# Side-chain substitutions in a minibinder for a DUF4829 protein

The binder covered a mixed surface on a DUF4829 domain-containing protein from Desulforhabdus. On one side, an exposed tryptophan lay among lysines and glutamates; on the other, strands and a loop presented leucine and tyrosine side chains. All structures and binding outcomes described here were computed rather than measured.

Target sequence: MSLIFILLLFSVSCATINKPKNDEKSLLIAVQGFLKAMKWEEYKIASVWVAPSAKEDFWKNIDRFQGKLHLLDYEIRDIGFQNPNPTKTVLLRCRYYSTSDPELRTKTLHQKWVFSVSPEGWQVLEPDLGGFLSEQP

Starting binder, 77 residues: MKKYRIKMIGTKKKVLEKILKDLGLDAKIKFGTKVKVTADETIIKKAKKKYKNKKVPGILDVDVNGYPVFVVFEPED

Predicted complex (target, then binder):
Amino acid sequence: MSLIFILLLFSVSCATINKPKNDEKSLLIAVQGFLKAMKWEEYKIASVWVAPSAKEDFWKNIDRFQGKLHLLDYEIRDIGFQNPNPTKTVLLRCRYYSTSDPELRTKTLHQKWVFSVSPEGWQVLEPDLGGFLSEQP
Amino acid sequence: MKKYRIKMIGTKKKVLEKILKDLGLDAKIKFGTKVKVTADETIIKKAKKKYKNKKVPGILDVDVNGYPVFVVFEPED
């Protein structure tokens, strides 16, 4: 009797934790997943978080990154969730390295994220990757 | 044994080859500038001791004969 009750409580907790929600914790998890994939240059995986409207621009920027520009570290400074706007502005401090200018550099990114229903979950509408490219000659 | 993901980024293939040899790692060099490999904690400790550079947490800034290499690492979950 008590064992079945405990299992039911555990199951409810797991479902709540695993399901993406339109809340701050879920946004943070999505942003971290995207940035981790970018840091490890696993761009197919990173693209899972990229909104369909942004995929073409994303891959265009990634093609220009390949072999030249490398994200080494990131810090999520603010995810802007207190703003009621459905598009959240995420502030990131990134450290990166360019093989054409072999110096560790820092750049602040301003990304726009939105919670989608199809596919369900947080997606980046504006990854702000073009800012890295504007610093190259 | 704790495992770490390691990424090395440099500008010269031969410099990366030397670092791999010095650390006892066997990995492919992609585009002549990049290595990704998984290694245990002992390799991370060896790299920190051998290269003794100022670093941001999780990054070693290595200079080999004037050629910079960044070694990025984190625990693999």
């Amino acid at each position: 009797m008590s064992l079945i009750f405990i299992l039911l409580l555990f199951s409810v907790s797991c479902a709540t934790i695993n399901k993406p929600k339109n809340d701050e914790k879920s946004l943070l998890i999505a942003v971290q997943g995207f940035l981790k994939a970018m840091k490890w240059e696993e761009y197919k995986i990173a693209s899972v978080w990229v909104a369909p409207s942004a995929k073409e621009d994303f891959w265009k920027n990634i093609d220009r990154f390949q072999g030249k520009l490398h994200l080494l570290d990131y810090e999520i400074r603010d995810i802007g969730f207190q703003n009621p706007n459905p598009t959240k502005t995420v502030l990131l401090r990134c450290r990166y390295y360019s093989t054409s200018d072999p110096e560790l550099r820092t750049k602040t990114l301003h990304q726009k994220w939105v919670f989608s229903v199809s596919p369900e979950g947080w997606q980046v509408l504006e990854p702000d990757l073009g800012g890295f490219l504007s610093e190259q000659p | 044994m704790k495992k770490y993901r390691i990424k090395m980024i440099g500008t010269k293939k031969k410099v990366l080859e030397k670092i791999l040899k010095d650390l006892g790692l066997d990995a492919k060099i992609k585009f002549g500038t990049k290595v990704k490999v998984t290694a245990d904690e002992t390799i991370i400790k060896k790299a920190k001791k051998k290269y003794k550079n100022k670093k941001v947490p999780g990054i070693l800034d290595v200079d080999v004969n004037g050629y910079p290499v960044f070694v990025v690492f984190e625990p693999e979950d």

Each variant was compared with the template, the best design up to that point, beginning with this sequence.

## 1. R5W+I59L+F70M

The binder's Arg5, on strand 1, lay against target Trp40 and paired with Glu42. Its Ile59 (strand 4) touched target Leu72, and its Phe70 (strand 5) covered target Leu72, Tyr97 and Leu104. The target was predicted to find this variant a far looser partner. No reliable pose emerged, so any explanation is tentative, but methionine lacks phenylalanine's flat face and tryptophan cannot form a salt bridge.

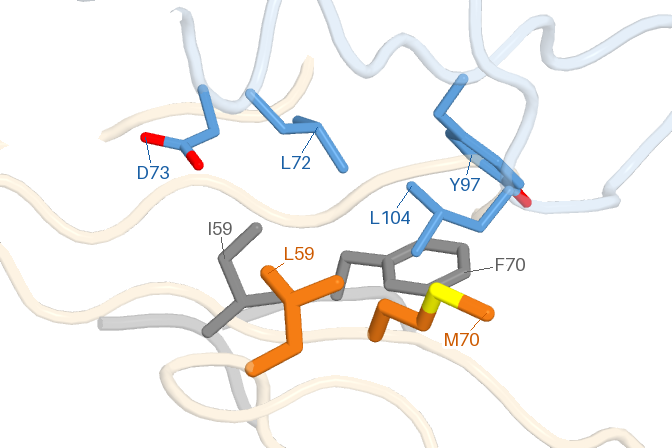
F70M and I59L laid onto the template's pose near target Leu72, Tyr97 and Leu104, with old side chains gray, new ones orange and target residues blue. In every panel, a dashed line is a polar contact in that particular model; the text counts only contacts that most of the models share.

## 2. R5Y+K34R+F70Y

Binder Arg5 and Phe70 changed along with Lys34, which reached from strand 2 to pair with target Glu41. In the prediction, the variant greatly underperformed the template. Its placement was uncertain. K34R preserved the charge, but R5Y removed one, and F70Y may have pushed a hydroxyl into nonpolar surroundings.

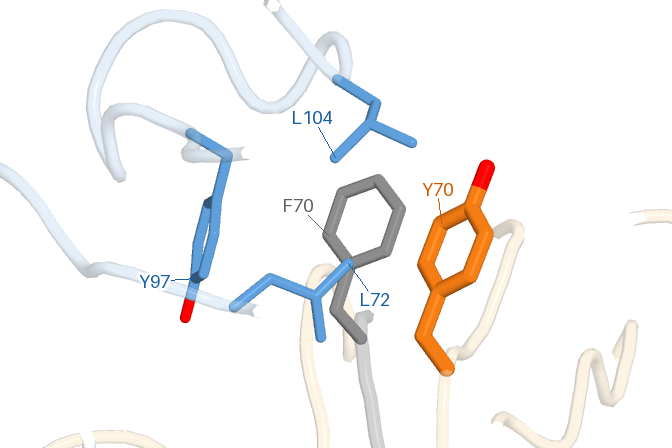
F70Y beside target Leu72, Tyr97 and Leu104.

## 3. F73M+E74L

On binder strand 5, Phe73 only grazed target Trp40, whereas Glu74 hydrogen-bonded to it and formed salt bridges with target Lys36 and Lys39. Predicted affinity decreased sharply. No dependable complex was obtained; leucine's inability to make those polar bonds is a plausible cause.

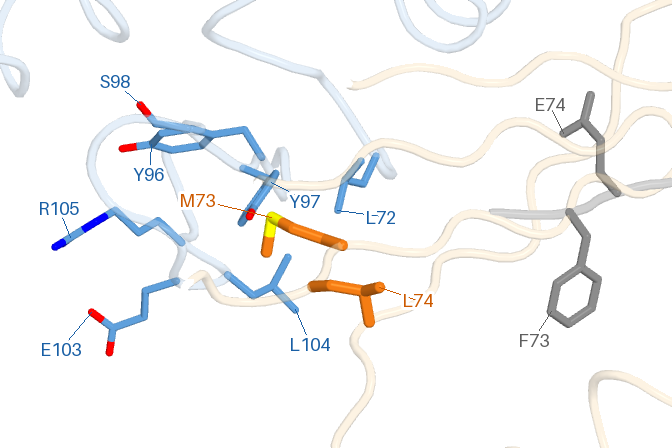
E74L and F73M laid onto the template's pose, with target Leu72, Tyr97 and Leu104.

## 4. I9V+P68L+V72R

Binder Ile9, on strand 1, rested on target His70 and Tyr97. Along strand 5, binder Pro68 met target Pro102, and binder Val72 met target Leu72. These substitutions made predicted binding much weaker. The pose was unresolved, though a long, charged arginine seems ill suited to packing against leucine.

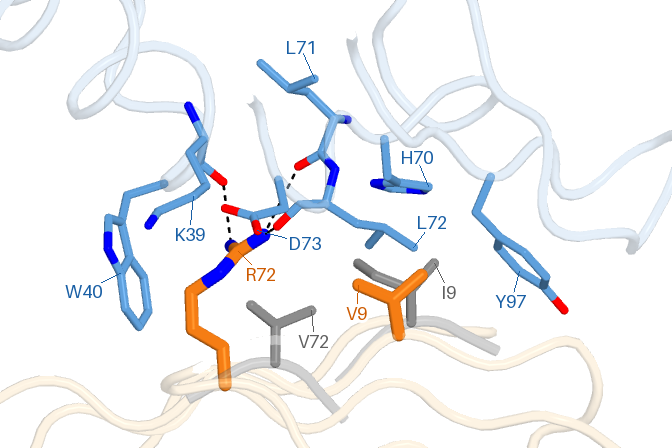
V72R and I9V near target Lys39, His70, Leu72 and Tyr97.

## 5. K36Q+V56A

The binder's Lys36 (strand 2) hydrogen-bonded to the backbone of target Trp40, and its Val56 (strand 3) leaned on target Arg95. The modelled pairing became far looser, with no trustworthy arrangement. Lost charge or reduced packing could each have contributed.

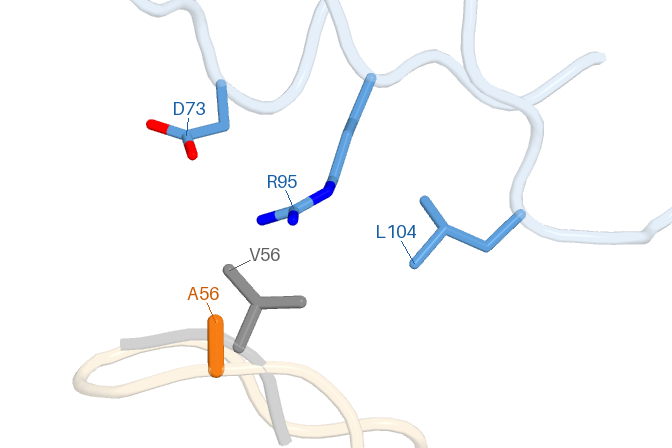
V56A laid onto the template's pose near target Asp73, Arg95 and Leu104.

## 6. I59L+V72F+E74Q

Binder Ile59 and Val72 both touched target Leu72, while binder Glu74 paired with the target's lysines. The variant was predicted to fall far short of the template. Its contacts could not be established, but phenylalanine may have crowded the interface, and neutral glutamine cannot form salt bridges.

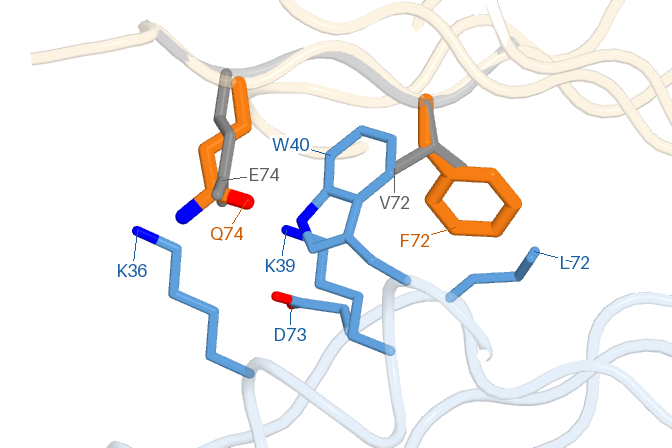
E74Q and V72F laid onto the template's pose near target Lys36, Lys39, Trp40 and Leu72.

## 7. R5E+F70Y

Binder Arg5 sat near target Lys36, a like charge, as well as its partner Glu42; binder Phe70 occupied the hydrophobic patch. Computed affinity dropped steeply, and docking was uncertain. Any attraction to target Lys36 was perhaps outweighed by repulsion from Glu42 or by the tyrosine's hydroxyl.

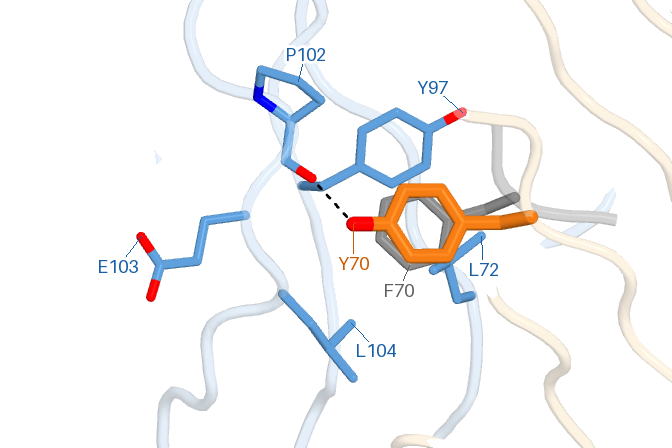
F70Y with target Leu72, Tyr97, Pro102 and Leu104.

## 8. K7R+F70E+E74L

Binder Lys7, on strand 1, lay on target Trp40, paired with Glu41 and hydrogen-bonded to the backbone of Lys39 and Leu71. It changed together with binder Phe70 and Glu74. Predicted binding became much weaker, without a credible pose. Placing a charge on the hydrophobic patch while removing one beside the target's lysines probably mismatched both regions.

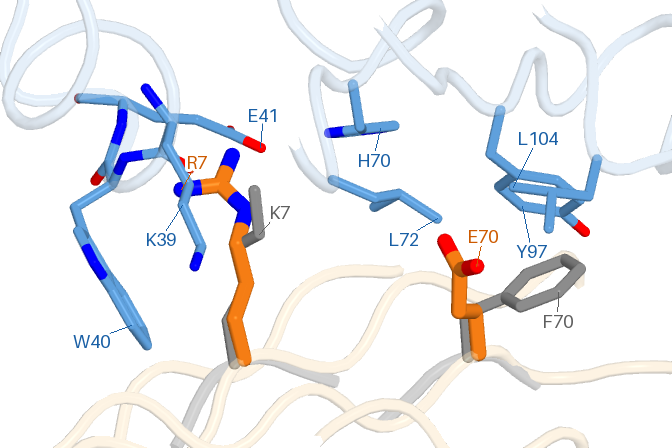
K7R and F70E laid onto the template's pose near target Trp40, Glu41, Leu72 and Tyr97.

## 9. I9V+F70K+V72F

The binder's Ile9, Phe70 and Val72 together covered target His70, Leu72, Tyr97 and Leu104. The target was expected to find this variant a looser partner, though the loss was less severe than before. No firm pose explained the difference; lysine was presumably another poor match for the nonpolar patch.

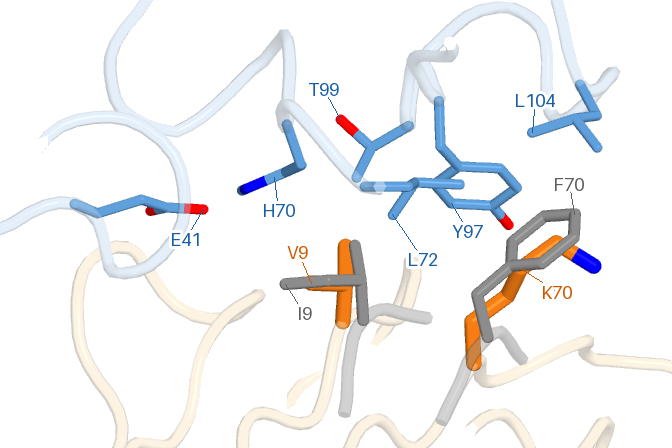
I9V and F70K near target His70, Leu72, Tyr97 and Leu104.

## 10. R5Y+K34Y

Binder Arg5 and Lys34 formed salt bridges to target Glu42 and Glu41, respectively. With both replaced, the binder was predicted to underperform badly and could not be placed reliably. Losing both positive charges may have been too costly, although neither substitution was tested alone.

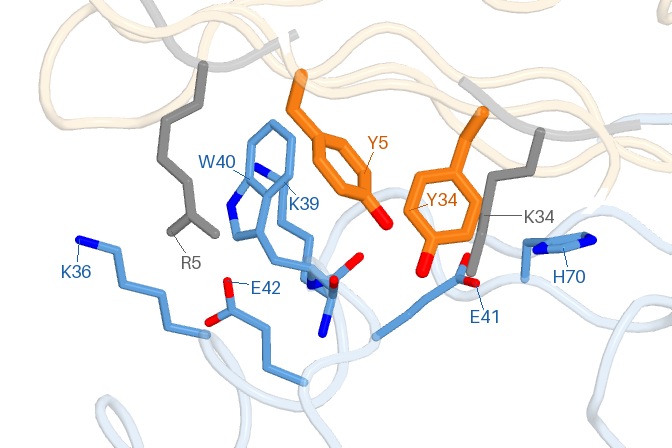
R5Y and K34Y laid onto the template's pose near target Trp40, Glu41 and Glu42.

## 11. F31N+K34V+V62L

Binder Phe31, in a loop, and Val62, on strand 4, had no consistent target contact, while binder Lys34 paired with target Glu41. Predicted affinity increased greatly, and this variant became the template.

The binder's new Asn31 rested on target Gly67, its Val34 only brushed target Glu41 and His70, and its Leu62 still had no steady partner. Binder Lys7 gained packing against target Glu41, and binder Ile9 against target Leu72. Binder Val56 shifted from target Arg95 to Leu104, while binder Pro68 and Glu74 lost target Pro102 and Lys39, respectively. Valine favors strands and might have steadied the sheet, but no single substitution could be credited. The salt bridge from binder position 34 was evidently dispensable here.

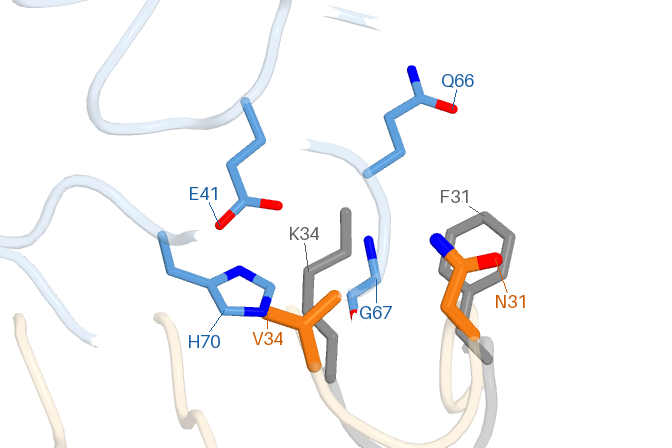
K34V and F31N near target Glu41, Gln66, Gly67 and His70.

## 12. R5F+V34N

In the new template, binder Arg5 still engaged target Trp40 and Glu42, and binder Val34 lay at the margin of the interface. The substitutions made predicted binding much weaker. Binder Phe5 kept the packing on target Trp40 but lost the salt bridge, a likely cost. Binder Asn34 made the same faint contacts as valine, though asparagine suits strands less well.

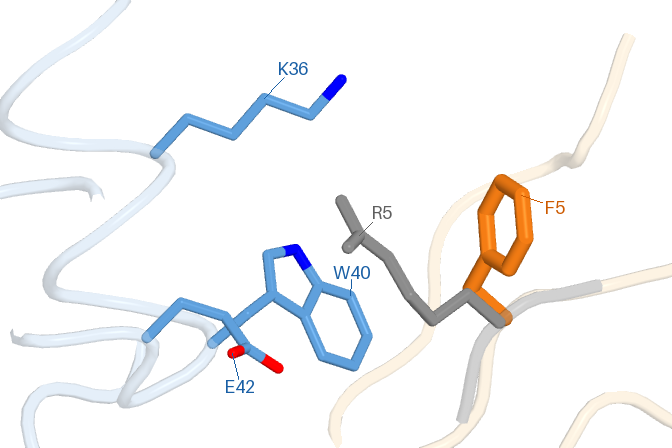
R5F beside target Lys36, Trp40 and Glu42.

## 13. V34S+F70N+E74S

Binder Val34 changed along with Phe70, on the hydrophobic patch, and Glu74, which engaged target Lys36 and Trp40. The modelled partnership was far looser. Binder Ser34 remained marginal, Asn70 retained only target Tyr97, and Ser74 lost the salt bridge and scarcely reached target Trp40. Binder Ile9 also lost target Leu72. The small polar side chains probably left too much surface uncovered.

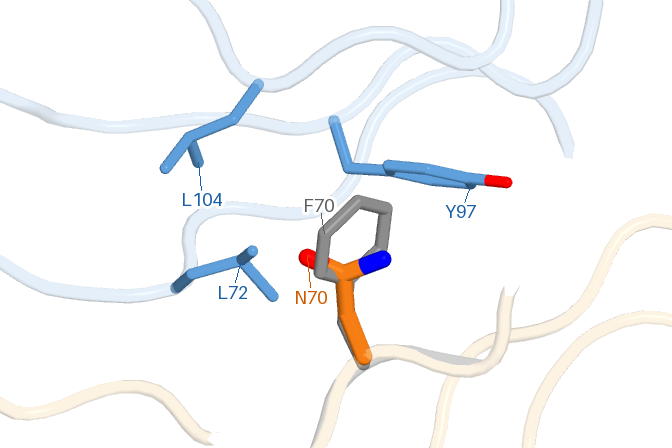
F70N near target Leu72, Tyr97 and Leu104.

## 14. R5K+I59L+E74F

Binder Arg5 and Glu74 both touched target Trp40 and formed salt bridges, while binder Ile59 now contacted target Leu72, Arg95 and Leu104. The variant was computed to trail the template widely. Binder Lys5 and Phe74 still packed on target Trp40, but both salt bridges vanished, and binder Leu59 missed target Leu104. A new bridge from binder Lys36 to target Glu42 apparently could not compensate. Even substitutions that conserved charge or size came with altered contacts.

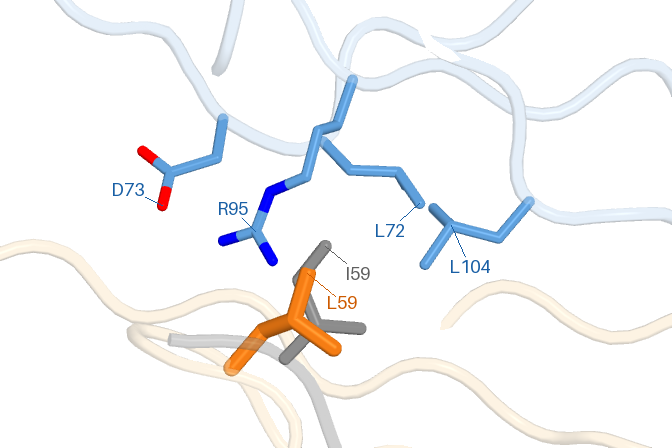
I59L near target Leu72, Asp73, Arg95 and Leu104.

## 15. N31T+V72A+E74Q

Binder Asn31 touched target Gly67, binder Val72 touched target Lys39 and Leu72, and binder Glu74 paired with target Lys36. Expected affinity decreased markedly. Binder Thr31 made no steady contact, and Ala72 kept only target Leu72. Binder Gln74 hydrogen-bonded to target Trp40 and touched Lys36 without a salt bridge. These losses may have added up.

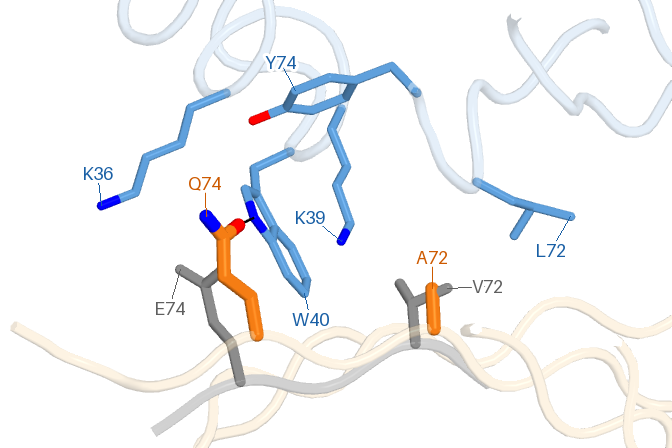
E74Q and V72A near target Lys36, Lys39, Trp40 and Leu72.

## 16. R5Q+E74P

Binder Arg5 and Glu74 supplied charged partners for target Glu42 and Lys36. Replacing them made predicted binding much weaker and left no convincing pose. Both charges were gone, and proline, lacking a backbone NH, may also have disturbed the strand.

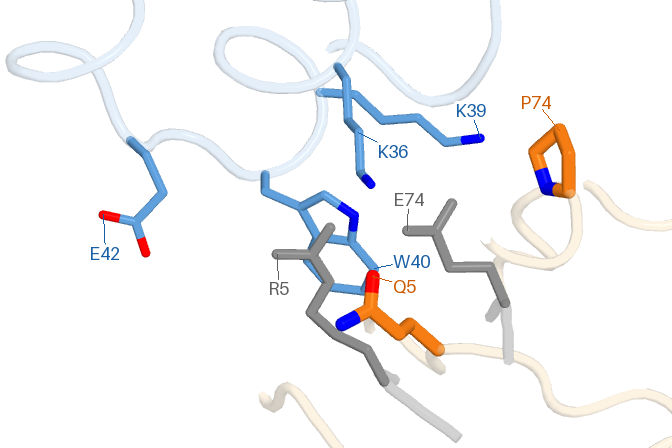
R5Q and E74P near target Lys36, Lys39, Trp40 and Glu42.

## 17. I9V+T11N

Binder Ile9 rested on target His70, Leu72 and Tyr97, while binder Thr11, in a loop, only skimmed target Tyr97 and Pro102. The target was predicted to find this variant a tighter partner, and it became the template.

Binder Val9 kept isoleucine's contacts, Asn11 reached target Thr99, and the unchanged binder Thr33 gained target Gly67. A closer fit at this edge may explain the gain. I9V had also appeared in variants 4 and 9, so its effect could not be separated from its companions'.

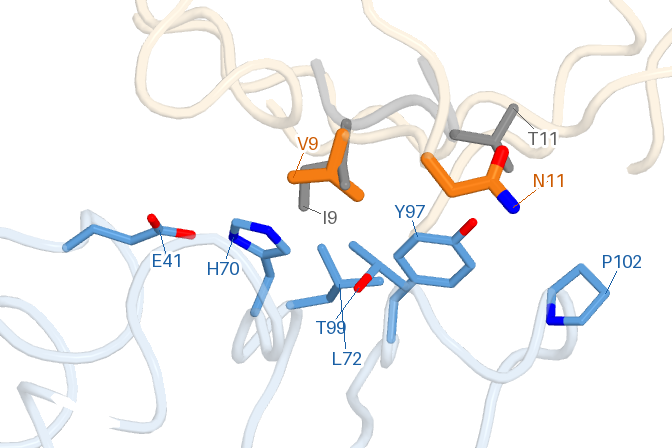
I9V and T11N near target His70, Leu72, Tyr97 and Thr99.

## What the predictions favor

The best design was variant 17, carrying I9V+T11N+F31N+K34V+V62L. It was predicted to bind far better than the starting binder, with a confidently modelled interface.

Final sequence: MKKYRIKMVGNKKKVLEKILKDLGLDAKIKNGTVVKVTADETIIKKAKKKYKNKKVPGILDLDVNGYPVFVVFEPED

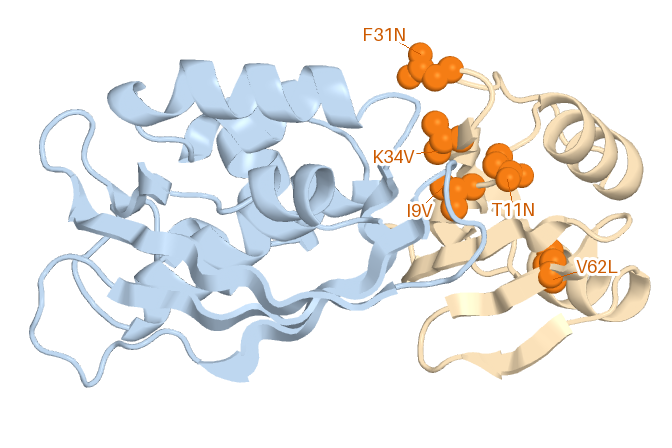
The whole final complex, with the target pale blue, the binder pale orange and side chains that differ from the start as orange spheres.

Around target Trp40, the predictions favored side chains that combine packing with charge: binder Arg5 toward target Glu42, binder Lys7 toward target Glu41 and binder Glu74 toward target Lys36. The binder's own Lys36 added a hydrogen bond to the target backbone.

Over target Leu72, Tyr97 and Leu104, they favored binder Phe70 surrounded by branched nonpolar residues: Val9, Val56, Ile59 and Val72. At the edge, binder Asn11, Asn31, Thr33 and Val34 fitted against target Gly67, His70 and Thr99.

The changes to avoid appeared to be polar or charged residues on the hydrophobic patch, resizing binder Val72, and giving up the salt bridges of binder Arg5 or Glu74. Every variant that replaced binder Arg5, Ile59, Phe70, Val72 or Glu74 was predicted to bind worse, although substitutions always came in groups, so their individual costs remain inferences.